# A nanobody against bacterial endoribonuclease L-PSP

The starting design was a nanobody (VHH) modelled against surface loops of a bacterial endoribonuclease L-PSP. All structures and binding effects described here were inferred by computation, not measured.

Target sequence: MLRVISTDKAPAAVGPYSQAIAAGGFLFVSGQIPLNPLTGELVTDFEGACRQSLENLFAVVAAGGSSLDNIVKVNIYVRDMGKFSILNEIYMTYFKEHKPARAVVEVSNLPKNAPVEMEAVAIIP

Starting design: QVQLVESGGALVQPGGSLRLSCAASGFTVRDYIMRWYRQAPGKEREWVATIFSKSGRTAYEDSVKGRFTISRDDARNTVYLQMNSLKPEDTAVYYCAKSGEGGDDPVVSMSWGQGTQVTVSS

Here is the predicted structure of the unmutated complex.
Amino acid sequence: MLRVISTDKAPAAVGPYSQAIAAGGFLFVSGQIPLNPLTGELVTDFEGACRQSLENLFAVVAAGGSSLDNIVKVNIYVRDMGKFSILNEIYMTYFKEHKPARAVVEVSNLPKNAPVEMEAVAIIP
Amino acid sequence: QVQLVESGGALVQPGGSLRLSCAASGFTVRDYIMRWYRQAPGKEREWVATIFSKSGRTAYEDSVKGRFTISRDDARNTVYLQMNSLKPEDTAVYYCAKSGEGGDDPVVSMSWGQGTQVTVSS
Repeated sequence: MLRVISTDKAPAAVGPYSQAIAAGGFLFVSGQIPLNPLTGELVTDFEGACRQSLENLFAVVAAGGSSLDNIVKVNIYVRDMGKFSILNEIYMTYFKEHKPARAVVEVSNLPKNAPVEMEAVAIIP
Repeated sequence: QVQLVESGGALVQPGGSLRLSCAASGFTVRDYIMRWYRQAPGKEREWVATIFSKSGRTAYEDSVKGRFTISRDDARNTVYLQMNSLKPEDTAVYYCAKSGEGGDDPVVSMSWGQGTQVTVSS
């Protein structure tokens, strides 16, 4: 049984996808670019963009009935791997001691020319 | 065709009030996220307020919280911005914006009105 997750605390799904799908005790969260759901504007400075993408991700996770501590996988896409240490510093301020499985991949472009995009899988407790 | 027409902008004294209107046609305002932005001379356009389609929840830029209220009237297909305790720094052209459709860039694909001038001076 599939459950479609929707929240106004993260950017609306503006295409043929859902913000997240809950199925089989797992929550599958769509890629979160650093759109500010309040202003509708893309955050383009890399540090701020990482924060906004993470906050969007956590808002969707919470709407799905899960939490940061229940995230088991994070995939991160960046346009510039040279900024990896900045990404890690920001990431650690949110995850702290929680260490989900992770991949970071450099890509040639992202939706809306975003500097970063993040997706996740979480367990629904 | 989507159309947004702002009105209600005026010259007012500091401490005064105005109510801006954004009359919409070509779509139903309650089905979209609606926003107000403003642009002062020589400055970038900045976000002021949002009303969300699903919840009707509102959000405000910090400098206008407690002074400005965004609302909508579904029967008139109109969005409002009630502005109280106006300050000279609120002087700007105010724009109403409709969120984009699926697959659109929200910033680029937003539909905008032509704006209404608000001037706060003694």

Numbering runs sequentially along each chain, without an antibody scheme. Residues belong to the binder unless marked as the target's.

The interface centred on the target loop P37–T39. R35 in CDR1 hydrogen-bonded to the backbone of all three residues, while T50 in CDR2 and framework residues Y37 and W47 added bonds to the same stretch. W47 also lay against target L38 and T39. Nearby in CDR2, F52 rested on target D8 and L38, and R57 formed a salt bridge with target D8.

## CDR3 and the central loop

With D105→G + V108→F, predicted binding was unchanged, and the starting design remained the parent. Neither CDR3 residue had made a consistent contact before. G105 still made none, whereas F108 lay against target V14, I33, L35 and K112, with a backbone hydrogen bond to that lysine. The contacts did not explain why this brought no net gain.

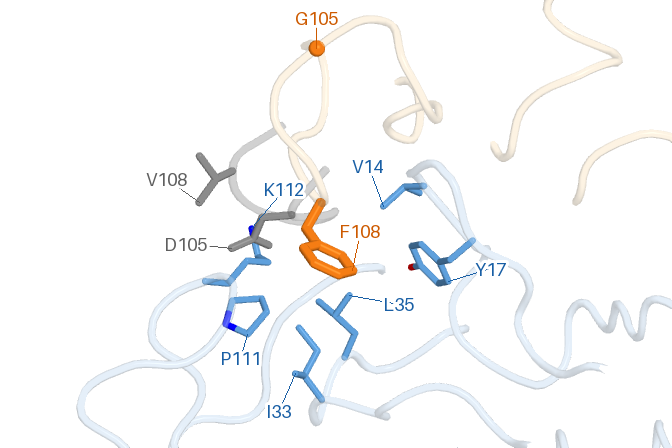
V108→F + D105→G near target V14, I33, L35 and K112, with the old binder laid onto the new pose, old side chains in gray, new in orange and target residues in blue. Here and below, any dashes link polar atoms that lie close in one sampled model; the text counts only contacts that most of the models share.

R35→Y + T50→L was strongly disfavored by the calculation. Both original residues had bonded to the central loop's backbone, and the variant could not be placed reliably. Leucine lacks threonine's hydroxyl and tyrosine cannot match arginine's several hydrogen-bond donors, so either substitution could have been responsible.

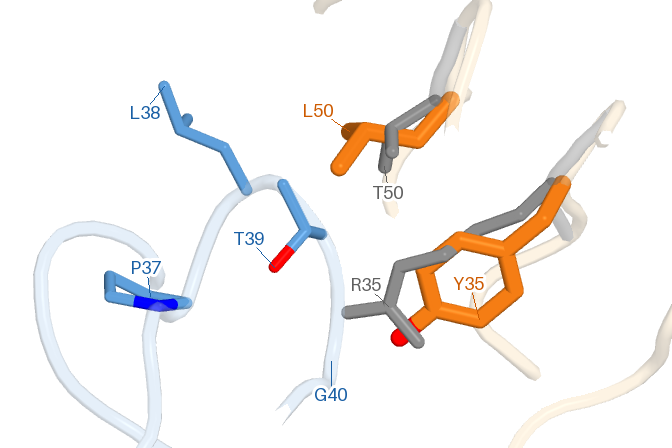
R35→Y + T50→L laid onto the parent's pose, beside target P37, L38, T39 and G40.

The design with S55→Y + G103→I was inferior by the score. S55 in CDR2 had only grazed target D8, as G103 in CDR3 had target V14 and G15. No dependable binding mode emerged, perhaps because one of these sites lacked room or CDR3 needed glycine's flexibility.

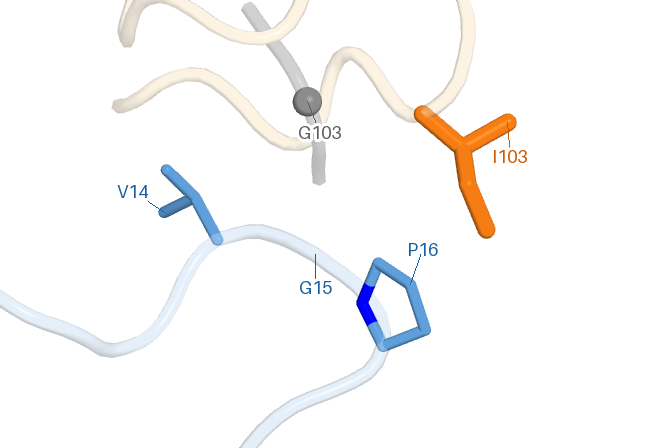
G103→I with target V14, G15 and P16.

S55→R + P106→Y improved predicted binding, and this design became the parent. R55 made no lasting contact, but Y106 in CDR3 reached target P111, where the binder's proline had lacked a partner. Aromatic rings pack well against proline, which may explain the gain, although neither substitution was tested alone.

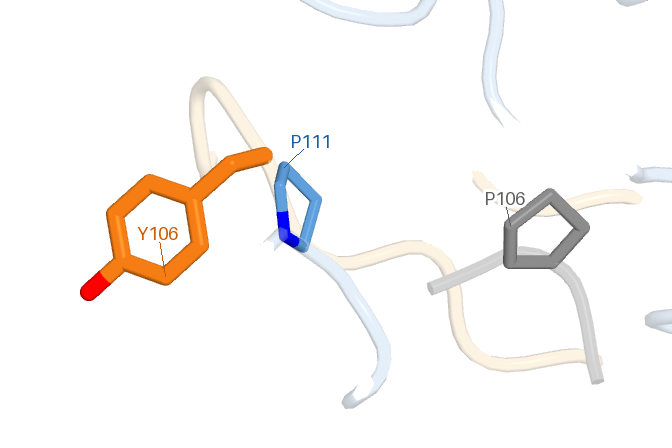
P106→Y beside target P111, with the old binder laid onto the new pose.

## The CDR2 edge

For F52→R + R57→D, predicted binding was sharply reduced. F52 had covered target D8 and L38, and R57 had engaged both the backbone and the carboxylate of target D8. The variant's placement was uncertain. Although R57 had sat near the like charge of target K9, an aspartate would probably be repelled by target D8, and the aromatic surface at 52 was gone too.

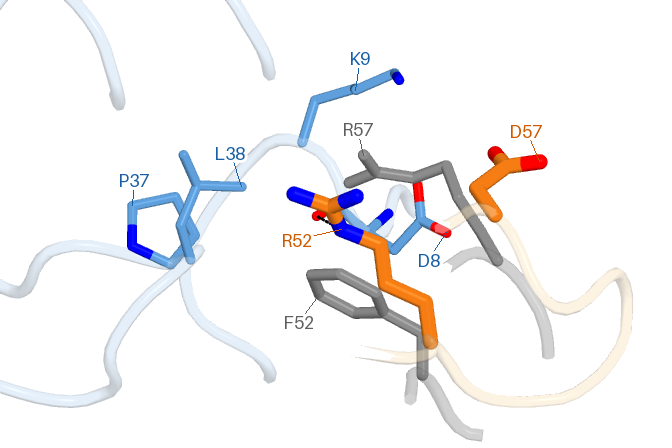
F52→R + R57→D with target D8, K9, P37 and L38.

## CDR1 and CDR3

R35→N + Y106→W was far inferior by the score. In the parent, R35 bonded to the backbone of target P37 and L38, and Y106 leaned on target P111. The variant found no convincing orientation. Asparagine was probably too short to replace arginine, though the larger ring at 106 may also have mattered.

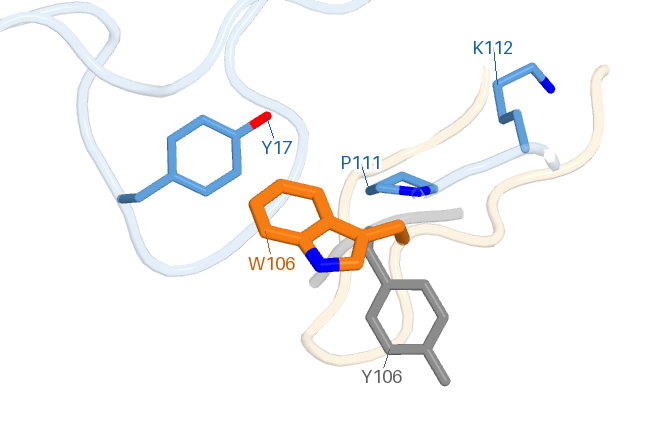
Y106→W laid onto the parent's pose, near target Y17, P111 and K112.

The calculation favored D31→E + V108→G, and both substitutions were carried forward. Position 31 in CDR1 had no stable contact before or after. Position 108 lost a backbone hydrogen bond that it made to target K112 in the parent, and M110 left target G40, while D104 settled against target V14. Glycine may have let CDR3 rearrange, but its effect could not be separated from that of E31.

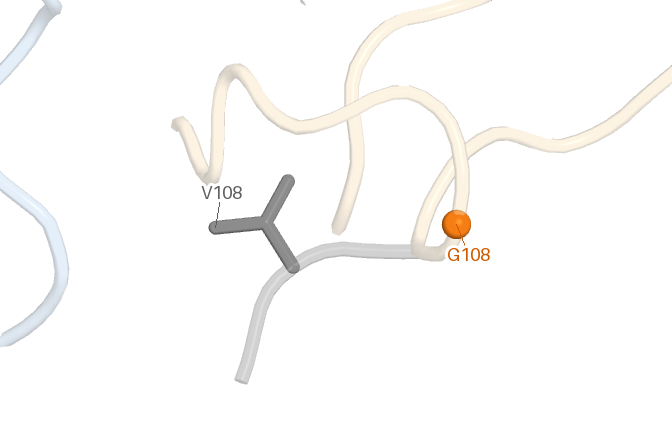
V108→G, with the old binder laid onto the new pose and no target residue near enough to draw.

R35→Q alone greatly reduced predicted binding. It removed the arginine that bonded to target P37 and L38 and rested on target T39, and no trustworthy complex resulted. Glutamine can donate hydrogen bonds, so the loop's backbone carbonyls apparently called for more: arginine's reach, its charge or its broad guanidinium group.

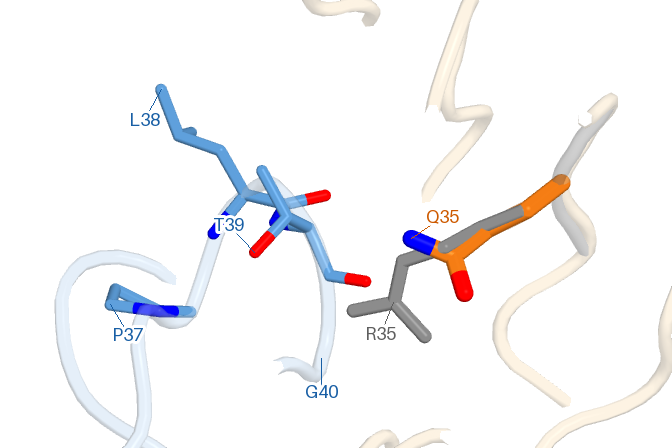
R35→Q laid onto the parent's pose, facing target P37, L38, T39 and G40.

I33→T in CDR1 was far superior by the score and gave the new parent. Neither residue contacted the target consistently. Elsewhere, F52 gained contact with target P37 and D105 bonded to the backbone of target A12, while R35 stopped resting on target T39. The effect was presumably indirect, with the smaller, more polar threonine letting the surrounding loops seat differently.

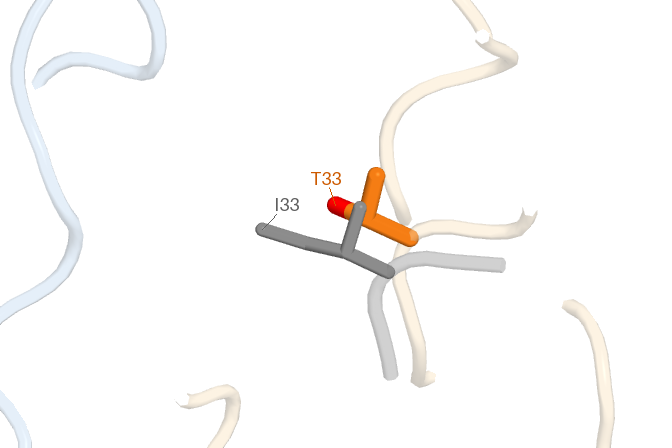
I33→T, with no target residue near enough to draw.

R35→F + D104→S was heavily disfavored by the calculation. R35 had kept its bonds to target P37 and L38, and D104 had lain against target V14 while forming a salt bridge with target K112. The variant could not be positioned with confidence. A phenyl ring cannot supply arginine's hydrogen bonds and serine carries no charge, so both losses may have counted.

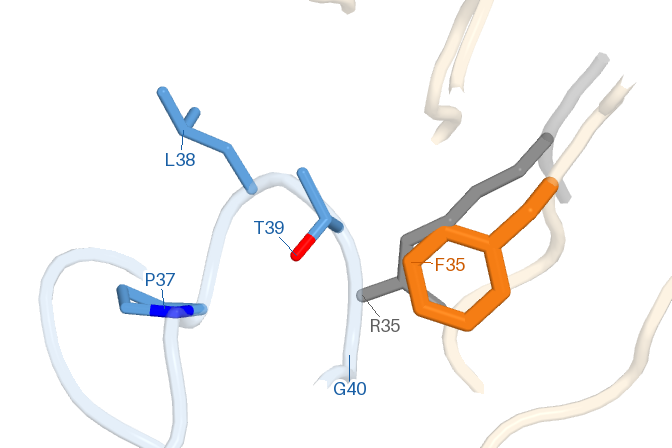
R35→F beside target P37, L38, T39 and G40.

## CDR3 and the target's N-terminal loop

With D105→I, predicted binding was reduced. The aspartate's hydrogen bond to the backbone of target A12 gave way to nonpolar contact with target P11, L35 and P37, and R35 again rested on target T39. One well-placed polar bond seemed to be worth more here than added hydrophobic surface.

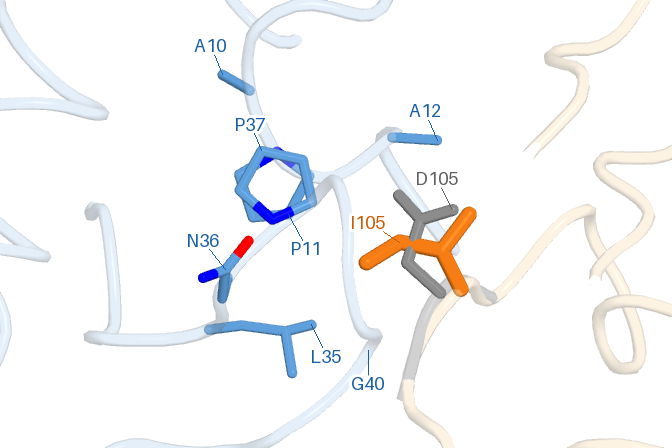
D105→I among target P11, A12, L35 and P37.

R57→Y + D105→L proved much inferior by the score. Y57 had no regular partner, forfeiting both the salt bridge and the backbone bond to target D8. L105 touched target P37 instead of bonding to target A12. Two polar anchors disappeared together, and their shares of the loss were unresolved.

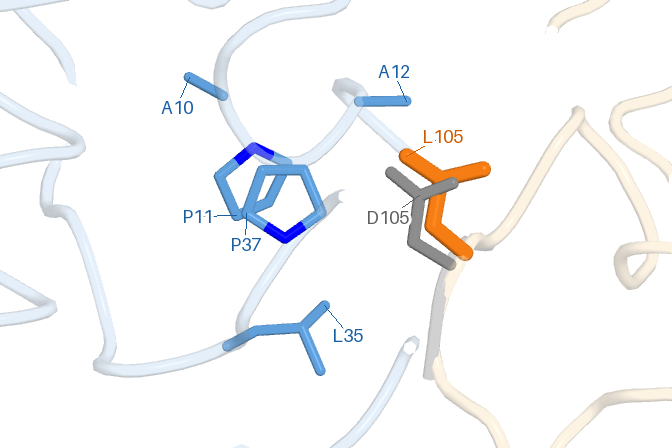
D105→L near target A10, P11, A12, L35 and P37.

The single substitution Y106→S was strongly disfavored by the calculation. In this parent, the tyrosine lay across target L35, L42 and K112. Serine still touched target L35 and K112 and even hydrogen-bonded to the lysine, but it did not reach target L42. The site evidently rewarded a large ring covering the leucines more than a new polar bond.

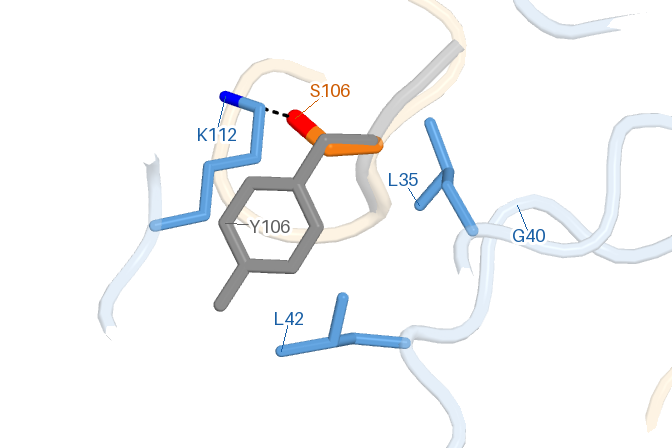
Y106→S with target L35, G40, L42 and K112.

G102→Y + D105→E reduced predicted binding by a wide margin. G102 had only skimmed target A13 and V14, whereas Y102 settled onto target V14 and G15. E105 lost the bond to target A12 and merely brushed its surroundings. Glutamate kept the charge, so aspartate's shorter length may have mattered, though replacing the glycine could also have strained CDR3.

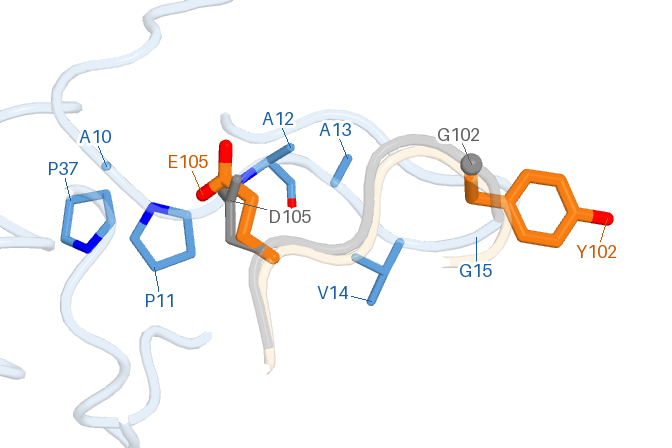
D105→E + G102→Y alongside target A10–G15 and P37.

By the score, R57→W + D104→S was far inferior to the parent. W57 made only glancing contact with target D8 and K9, without arginine's bonds. S104 stayed against target V14 but gave up the salt bridge to target K112. The loss of two charge pairs was a plausible cause, though neither was isolated.

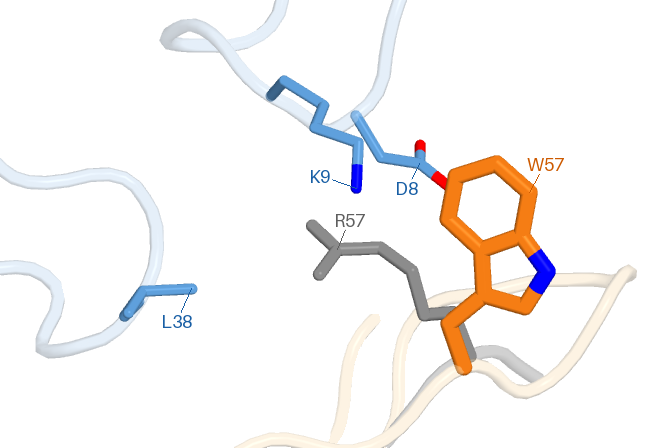
R57→W near target D8, K9 and L38.

## CDR1 and the target's leucine patch

T33→I + Y106→S was strongly disfavored by the calculation. S106 again bonded to target K112 and missed target L42. The restored I33 had no consistent partner, yet F52 lost target P37 and D105 lost its bond to target A12. Those contacts had survived Y106→S alone, which supported an indirect role for T33.

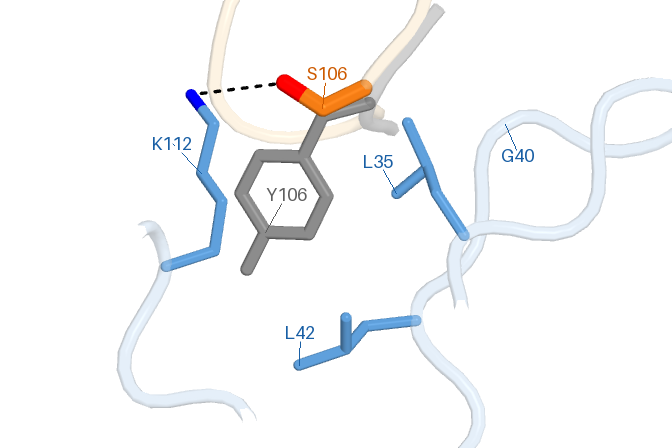
Y106→S beside target L35, G40, L42 and K112.

## The whole interface

The best design was the parent established by I33→T, carrying D31→E + I33→T + S55→R + P106→Y + V108→G. Its predicted binding was greatly improved over the start, and its interface was modelled with confidence.

Final design: QVQLVESGGALVQPGGSLRLSCAASGFTVREYTMRWYRQAPGKEREWVATIFSKRGRTAYEDSVKGRFTISRDDARNTVYLQMNSLKPEDTAVYYCAKSGEGGDDYVGSMSWGQGTQVTVSS

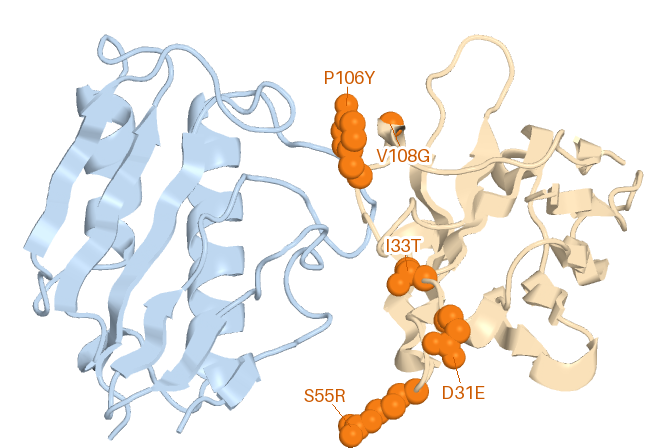
The final complex, with the target in pale blue, the binder in pale orange and side chains that differ from the start as orange spheres.

The predictions favored a binder that held the backbone of target P37–T39 with hydrogen-bond donors: R35, Y37, W47 and T50. Around these, W47, F52 and A59 covered target L38, and V107 paired backbone to backbone with target G40. On the flanks, the preferred design matched R57 with target D8, D104 with target K112, and the short acidic D105 with the backbone of target A12. An aromatic Y106 covered target L35 and L42, and threonine was preferred to isoleucine at 33 despite making no lasting contact.

The calculations argued most consistently against replacing R35, although only glutamine was tried there alone. They also argued against shrinking Y106 to serine or making D105 hydrophobic. The case for keeping T50, F52, R57 and D104 rested on paired substitutions and was less certain. In general, the predictions favored preserving the polar anchors and avoiding bulk that came at their expense.